Side-chain swaps in a nanobody against AmmeMemoRadiSam system protein B

The target is AmmeMemoRadiSam system protein B from Nitrososphaerota, possibly just one domain of it: MIIASSDFTHYEPNEFAHEQDKALIEPILDLDIEQFYKVLHEKNVTACGYGAIASTMVACKKLGATKGELLKYATSGDVMGDTSSVVGYGSIIFT

The starting binder is a nanobody of 114 residues: QVQLQESGGGLVQAGGSLRLSCAASGSVTSINTGGWYRQAPGKQREFVAISIRSFPNYAGSVKGRFTISRDNAKNTVYLQMNSLEPEDTAVYYCNVLLKGRNYWGQGTQVTVSA

A model of the two together, with the target as the first chain:
């Protein structure tokens, strides 16, 4: 059991952040590294927001994890109200 | 090809409830992730709720009042809206994610009168 917290999308409008983050979270929860990179490429996502997540997925798979479960996801826009430029963040447990 | 059909909107008094439905049809195998967004007149579309697999997340303004759910057998995403206020008046759009791609409905009007 490994718990990871991470930032996701950085500095985008709130609706865009939600669309991008949910599309990328799905392969993370499946520990599907190939699909994760495929979605990153298709969406032209910058490494800043998602740069460490692939390394975490590889490490978790190597330690025997087979899936992820989302514990929390929100954007700064959801919490603080400024929806023009947000940071998505969350935590995932790998088992 | 995927089609989304929204329903359940309408006119309701403040304090009332509505349940929105978003049924997906066409080349749909399953919906793991879906959400609801809304746009009031003259404003930008804003996030309302999402369900990522079995995990829900809500905008702060609706948390505790709205509940998102799914029926995978019917490929349908629901939004139960309780304790409605005039500020909830908007066109509500459903969104589903299939194979990394977002699909949008055409919207259903919700009007909450004082």
């Amino acid at each position: 059991m490994i718990i990871a917290s991470s930032d996701f999308t950085h500095y985008e409008p709130n609706e865009f952040a939600h669309e991008q983050d949910k599309a990328l979270i799905e392969p993370i929860l499946d520990l599907d590294i190939e699909q994760f990179y495929k979605v990153l490429h298709e969406k032209n996502v910058t490494a800043c927001g998602y740069g460490a997540i692939a390394s975490t997925m590889v490490a978790c798979k190597k330690l025997g994890a087979t899936k992820g479960e989302l514990l929390k996801y929100a954007t700064s826009g959801d919490v603080m109200g400024d929806t023009s430029s947000v940071v998505g963040y969350g935590s995932i447990i790998f088992t | 090809q995927v089609q989304l059909q929204e329903s359940g909107g309408g006119l309701v008094q403040a304090g009332g409830s509505l349940r929105l439905s978003c049924a997906a049809s066409g080349s749909v195998t399953s919906i793991n992730t879906g959400g609801w967004y809304r746009q009031a007149p003259g404003k930008q579309r804003e996030f309302v709720a999402i369900s990522i697999r079995s995990f829900p997340n809500y905008a702060g303004s609706v948390k505790g009042r709205f509940t998102i759910s799914r029926d995978n057998a019917k490929n349908t995403v629901y939004l139960q809206m309780n304790s409605l206020e005039p500020e909830d008046t908007a066109v509500y759009y459903c969104n589903v994610l299939l194979k990394g791609r977002n699909y949008w409905g055409q919207g259903t009007q919700v009007t909450v009168s004082a």

The site is mostly helical and rich in charge. It takes in the target's stretch from Asn14 to Asp30, further residues out to Lys43, and the strand from Leu70 to Tyr73, with Asp78 beyond. Numbering runs sequentially along each chain, with no antibody scheme. All structures here are computed, and every statement about binding rests on a prediction rather than a measurement. Each variant is built on the best design so far, the working design, and compared with it.

Introduce R53N, N95D and N102G together and what you get is a decline in predicted binding. The first swap is in CDR2 and the others are in CDR3. Neither the starting design nor this variant can be placed reliably on the target, so there are no contacts to explain the drop. The starting design stays.

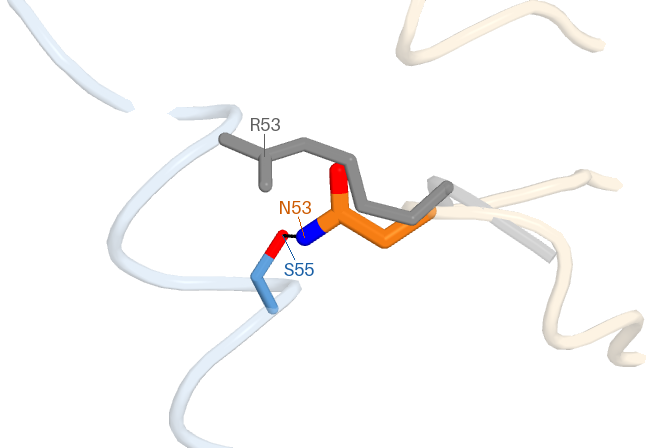
R53N near the target's Ser55, with the old binder laid onto the new pose; in the close-ups the old side chain is gray, the new one orange and target residues blue. Throughout, dashed lines are the polar contacts of just the one model drawn; the text goes by what most predictions agree on, which may be fewer bonds.

The variant with I52V, G100R and N102R loses predicted affinity. It shortens a CDR2 side chain and adds positive charge to CDR3, but its placement is again uncertain, and no single swap can be blamed. None is kept.

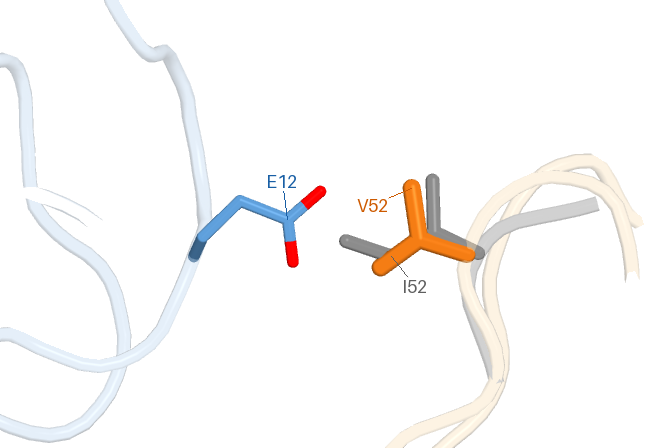
I52V near the target's Glu12, with the old binder laid onto the new pose.

Following I50E, the binder is predicted to bind much more strongly. A well-defined complex now appears, in which Glu50 of CDR2 forms a salt bridge with the target's Lys22 and both hydrogen-bonds to and rests against its His18. Isoleucine can offer these polar side chains only a greasy surface, so the carboxylate probably helps fix the nanobody's position. This becomes the working design.

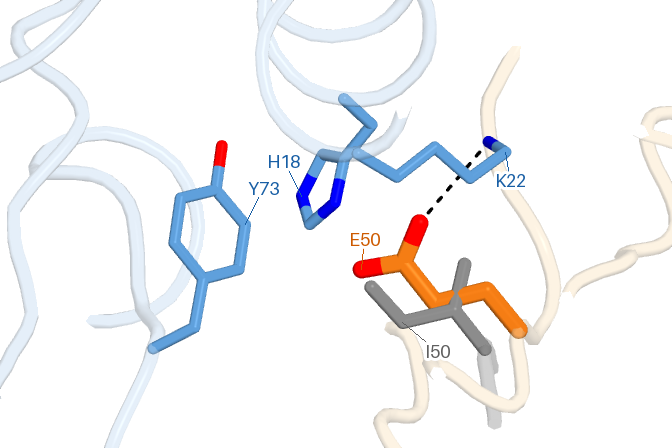
I50E with the target's His18, Lys22 and Tyr73.

Introduce I52G and you get a steep decline in computed binding. The binder's Ile52 nestles among the target's Lys22, Ile25, Leu70 and Tyr73, a largely hydrophobic patch where helix meets strand. With glycine there is no longer a trustworthy pose, presumably because nothing fills that space and the loop is floppier. Ile52 stays.

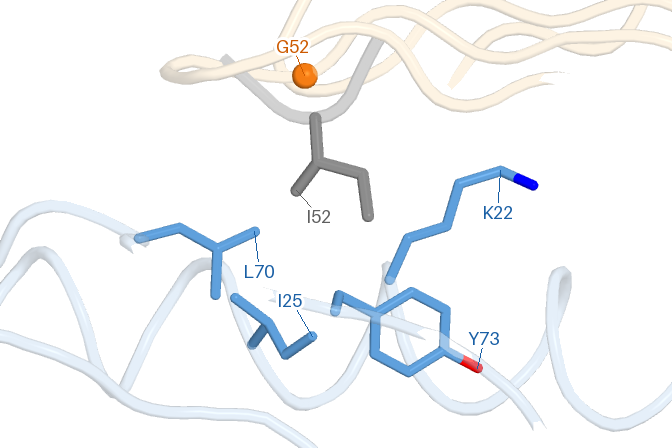
I52G with the target's Lys22, Ile25, Leu70 and Tyr73, the variant laid onto the earlier design's pose.

The variant carrying T33Y, N95K and K99Y loses a great deal of predicted affinity. In the working design, Thr33 of CDR1 lies against the target's Lys22 and Glu26 and hydrogen-bonds to the latter. In CDR3, Asn95 grazes the target's Glu19 and Lys22, while Lys99 makes a backbone hydrogen bond with Gln35. The variant has no dependable pose. Crowding at position 33 or a new positive charge beside Lys22 could be responsible, but the swaps cannot be separated, and all are dropped.

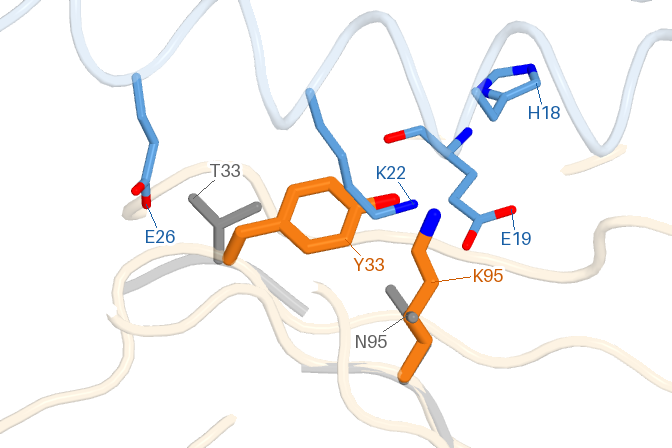
T33Y and N95K with the target's His18, Glu19, Lys22 and Glu26, the variant laid onto the earlier design's pose.

Following R53N alone, the binder is expected to bind more weakly. Its Arg53 lies along the target's Glu26 and forms salt bridges with that residue and Asp30. Asparagine, shorter and neutral, only leans on Leu29. The binder's Thr33 also stops packing against Glu26, and its Phe55 against Tyr73. The acidic pair seems to favor a long, positive partner, and arginine is retained.

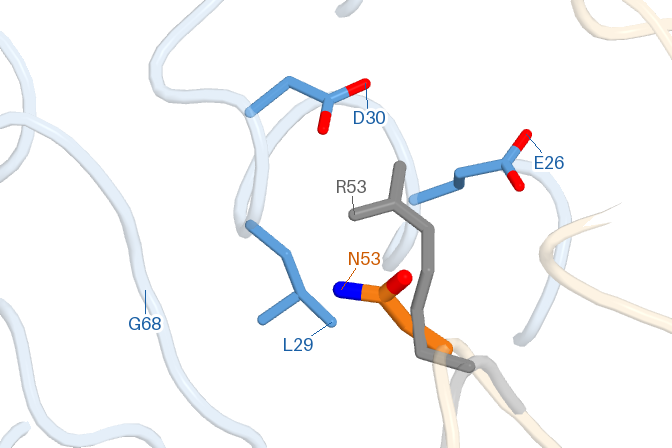
R53N with the target's Glu26, Leu29, Asp30 and Gly68.

Introduce T33R and the result is a large fall in predicted binding. Threonine's snug contact with the target's Lys22 and Glu26 gives way to a complex that cannot be modelled with confidence. Arginine could in principle pair with Glu26, but it also brings bulk and like charge to Lys22. The tyrosine-containing variant fared similarly, so limited room is a plausible common cause. Thr33 stays.

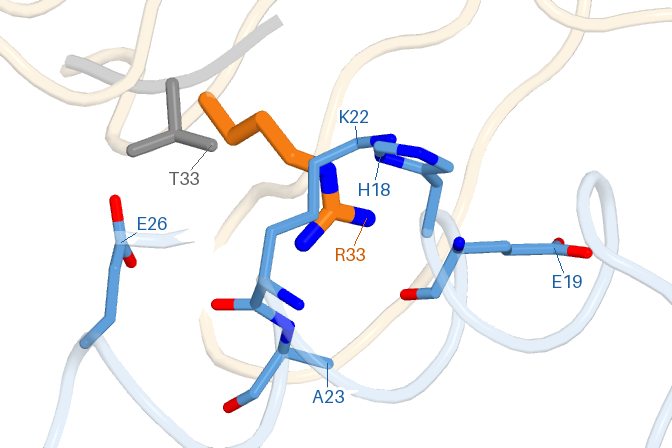
T33R with the target's His18, Glu19, Lys22, Ala23 and Glu26, the variant laid onto the earlier design's pose.

The R53G variant loses much of its computed affinity. Glycine removes the side chain that pairs with the target's Glu26 and Asp30, and the pose becomes uncertain. The loss exceeds that with asparagine, suggesting that some packing or loop stiffness matters here as well as charge. The swap is discarded.

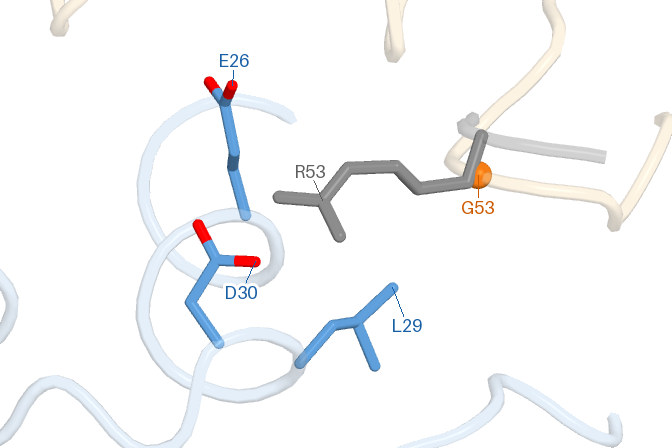
R53G with the target's Glu26, Leu29 and Asp30.

Following L97A, the binder is predicted to bind about as strongly as before. Leu97 in CDR3 touches the target's Ala23 and Glu26, whereas alanine touches Lys22 and Ala23. The binder's Asn102 gains hydrogen bonds to the target's Glu19 backbone and Lys43, but Arg101 comes near the like-charged Lys38, and Arg53 no longer packs against Glu26. These changes may cancel, and the working design is unchanged.

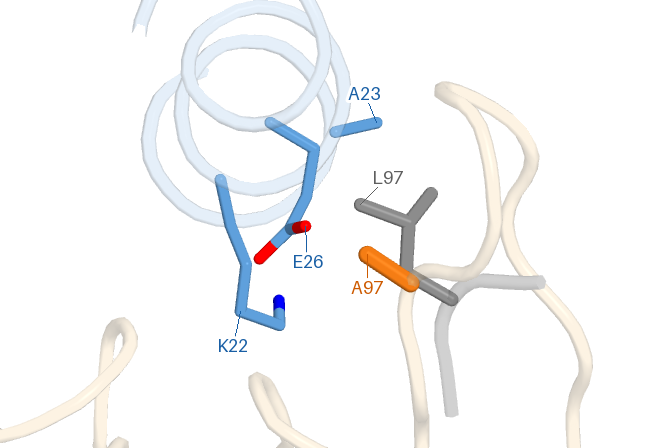
L97A with the target's Lys22, Ala23 and Glu26.

Introduce R53Y, N57Q and L97T and you get a decline in modelled binding. Tyr53 covers the target's Glu26 and Leu29 and hydrogen-bonds to Asp30, but cannot form salt bridges. Gln57 preserves the asparagine's hydrogen bond to the target's Tyr73 backbone, and Thr97 touches only Ala23. Elsewhere, the binder's Thr33 lets go of Glu26 and its Glu50 loses the bridge to Lys22. Removing the charge at 53 fits the earlier losses, though the other swaps may contribute. None is adopted.

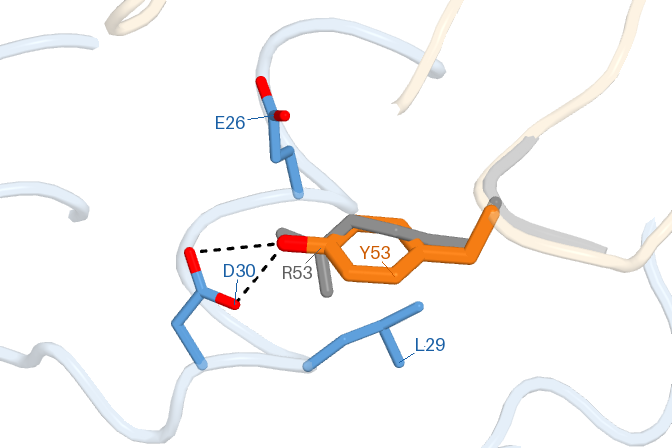
R53Y with the target's Glu26, Leu29 and Asp30.

The variant with L97I, K99R and R101Q roughly keeps its predicted affinity. Ile97 adds the target's Lys22 to leucine's contacts, and Arg99 retains the backbone hydrogen bond with Gln35. Gln101 trades a salt bridge with the target's Glu42 for a hydrogen bond. That bridge looks dispensable, unless small gains, such as Glu50 packing against Lys22, mask its loss. The working design stands.

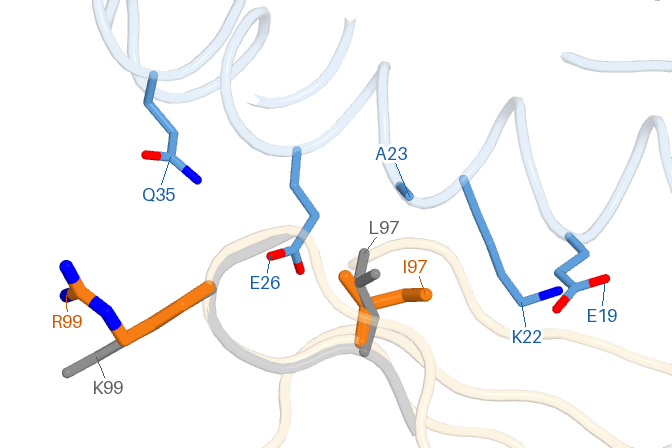
L97I and K99R with the target's Glu19, Lys22, Ala23, Glu26 and Gln35.

Following E50H, the binder is expected to bind far more weakly. Histidine still sits against the target's His18 and Lys22, but the hydrogen bond and salt bridge are gone. The binder's Ile52 also slips off Tyr73, and its framework Trp104 loses a hydrogen bond to Glu19. Filling the space is apparently not enough without the acid, so Glu50 stays.

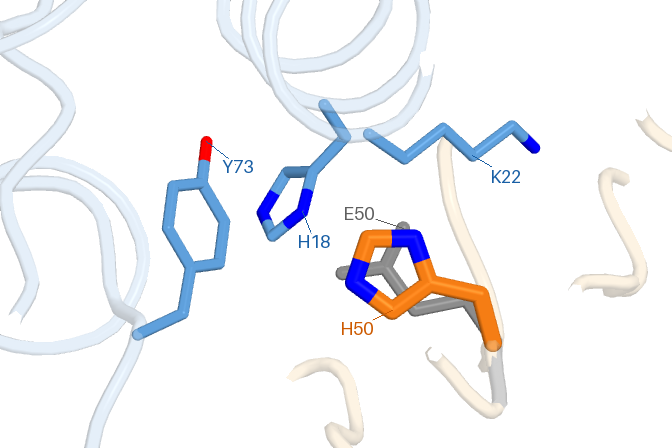
E50H with the target's His18, Lys22 and Tyr73.

Introduce E50I, F55T and K99R and predicted binding declines. Ile50 merely touches the target's Lys22, and the framework Tyr37 loses its hydrogen bond to that lysine. Where Phe55 in CDR2 spans the strand from Leu70 to Tyr73, threonine reaches only Leu70, packing there and hydrogen-bonding to its backbone. Arg99 finds no lasting partner. Losing the acid and the ring probably both cost something, although the contacts do not explain why the drop is milder than with E50H. All these swaps are set aside.

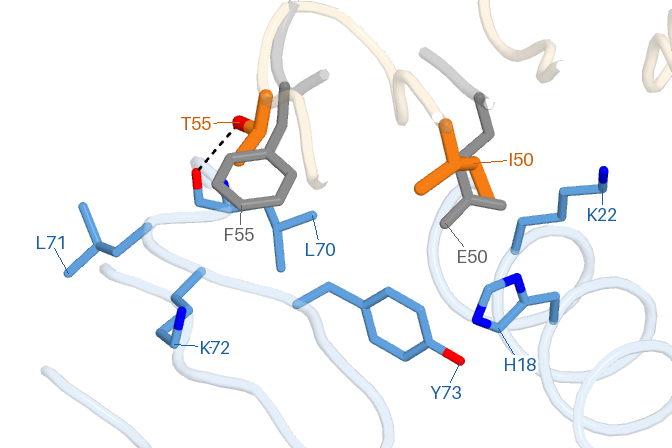
F55T and E50I with the target's His18, Lys22, Leu70, Leu71, Lys72 and Tyr73.

The L97I variant holds its computed affinity at about the same level. Isoleucine touches the target's Lys22 and Ala23 in place of Ala23 and Glu26, while the binder's Arg53 exchanges packing against Glu26 for a hydrogen bond to its backbone. Together with the alanine result, this suggests that position 97 is not particular about size. Leucine remains.

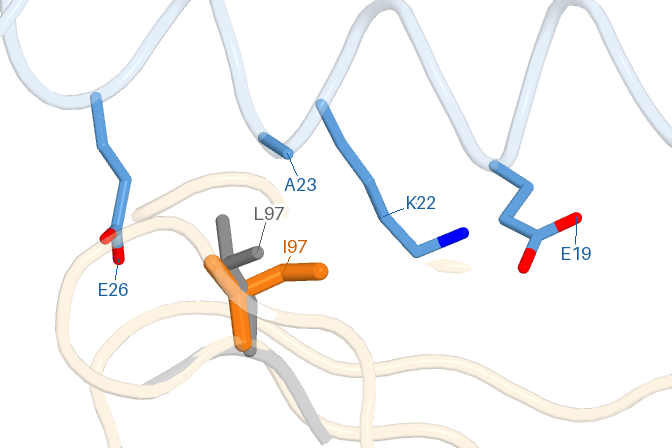
L97I with the target's Glu19, Lys22, Ala23 and Glu26.

Following F55Y, N57T and Y58H, all in CDR2, the binder is predicted to bind more strongly. Tyr55 keeps phenylalanine's coverage of the target strand and adds a hydrogen bond to the Tyr73 backbone. Thr57 gives up asparagine's bond to that backbone and settles against His18. His58 brushes the target's Asp78, where tyrosine had no consistent contact, and the framework Phe47 now packs there too. A ring that can also hydrogen-bond should suit a strand, but credit belongs to the set, which passes into the working design.

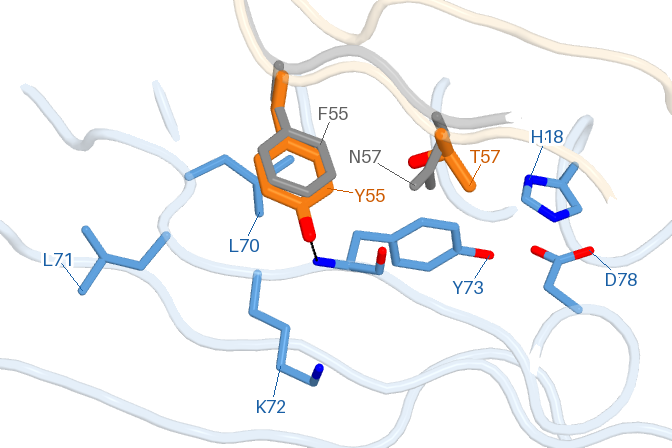
F55Y and N57T with the target's His18, Leu70, Leu71, Lys72, Tyr73 and Asp78.

Introduce G100Y and what you get is an improvement in predicted binding. Gly100 in CDR3 only skims the target's Ala23, Gln35, Val39 and Lys43. Tyrosine lies against Glu26, Pro27, Asp30 and Gln35 and hydrogen-bonds to Asp30. The binder's Asn102 gains a hydrogen bond to Lys43, while Thr33 loses its packing against Glu26. The ring appears to occupy unused surface, with a polar tip suited to the acidic rim. The swap is kept.

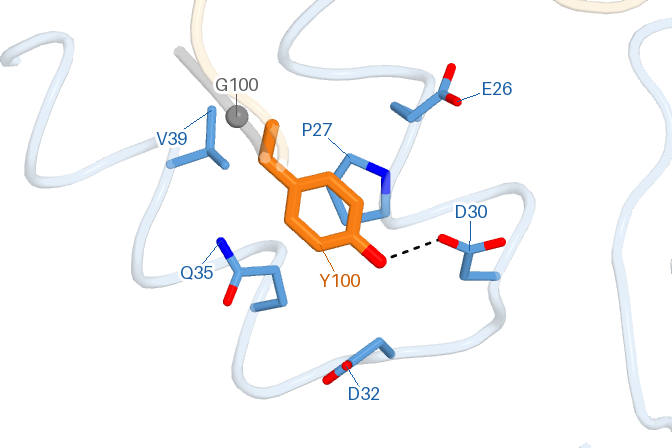
G100Y with the target's Glu26, Pro27, Asp30, Asp32, Gln35 and Val39.

The best design overall carries I50E, F55Y, N57T, Y58H and G100Y. It has a confidently modelled interface and is predicted to bind far more strongly than the start: QVQLQESGGGLVQAGGSLRLSCAASGSVTSINTGGWYRQAPGKQREFVAESIRSYPTHAGSVKGRFTISRDNAKNTVYLQMNSLEPEDTAVYYCNVLLKYRNYWGQGTQVTVSA

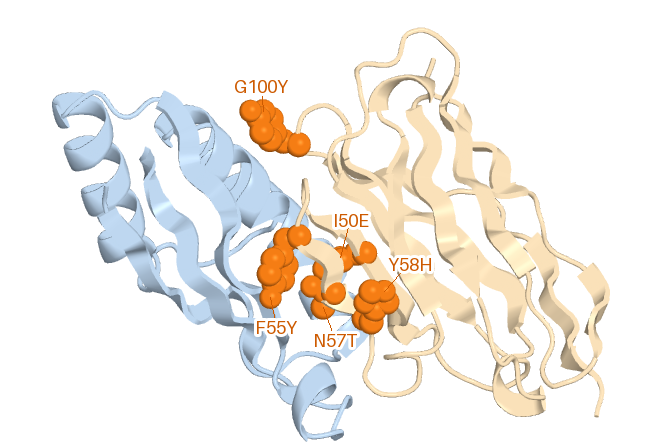
The whole final complex, with the target pale blue, the binder pale orange and side chains that differ from the start as orange spheres.

For this target, the predictions favor a binder that matches the charges along the helix and covers the neighboring strand. CDR2 supplies much of that: an acid at 50 for the target's His18 and Lys22, a hydrophobic side chain at 52 between helix and strand, and arginine at 53 for Glu26 and Asp30. An aromatic ring at 55 covers Leu70 to Tyr73, with Tyr55, Thr57 and His58 favored as a group. A compact, polar Thr33 suits the space by the target's Lys22 and Glu26, and tyrosine at 100 extends the interface over Pro27 and Asp30. The binder's framework Tyr37, Arg45, Phe47 and Trp104 also engage the target around Glu15, His18 and Glu19, though they were never varied.

The predictions leave latitude at binder position 97, and perhaps at 99 and 101. They argue against giving up the acid at 50 or the positive charge at 53, placing glycine at 52 or 53, and putting a large side chain at 33.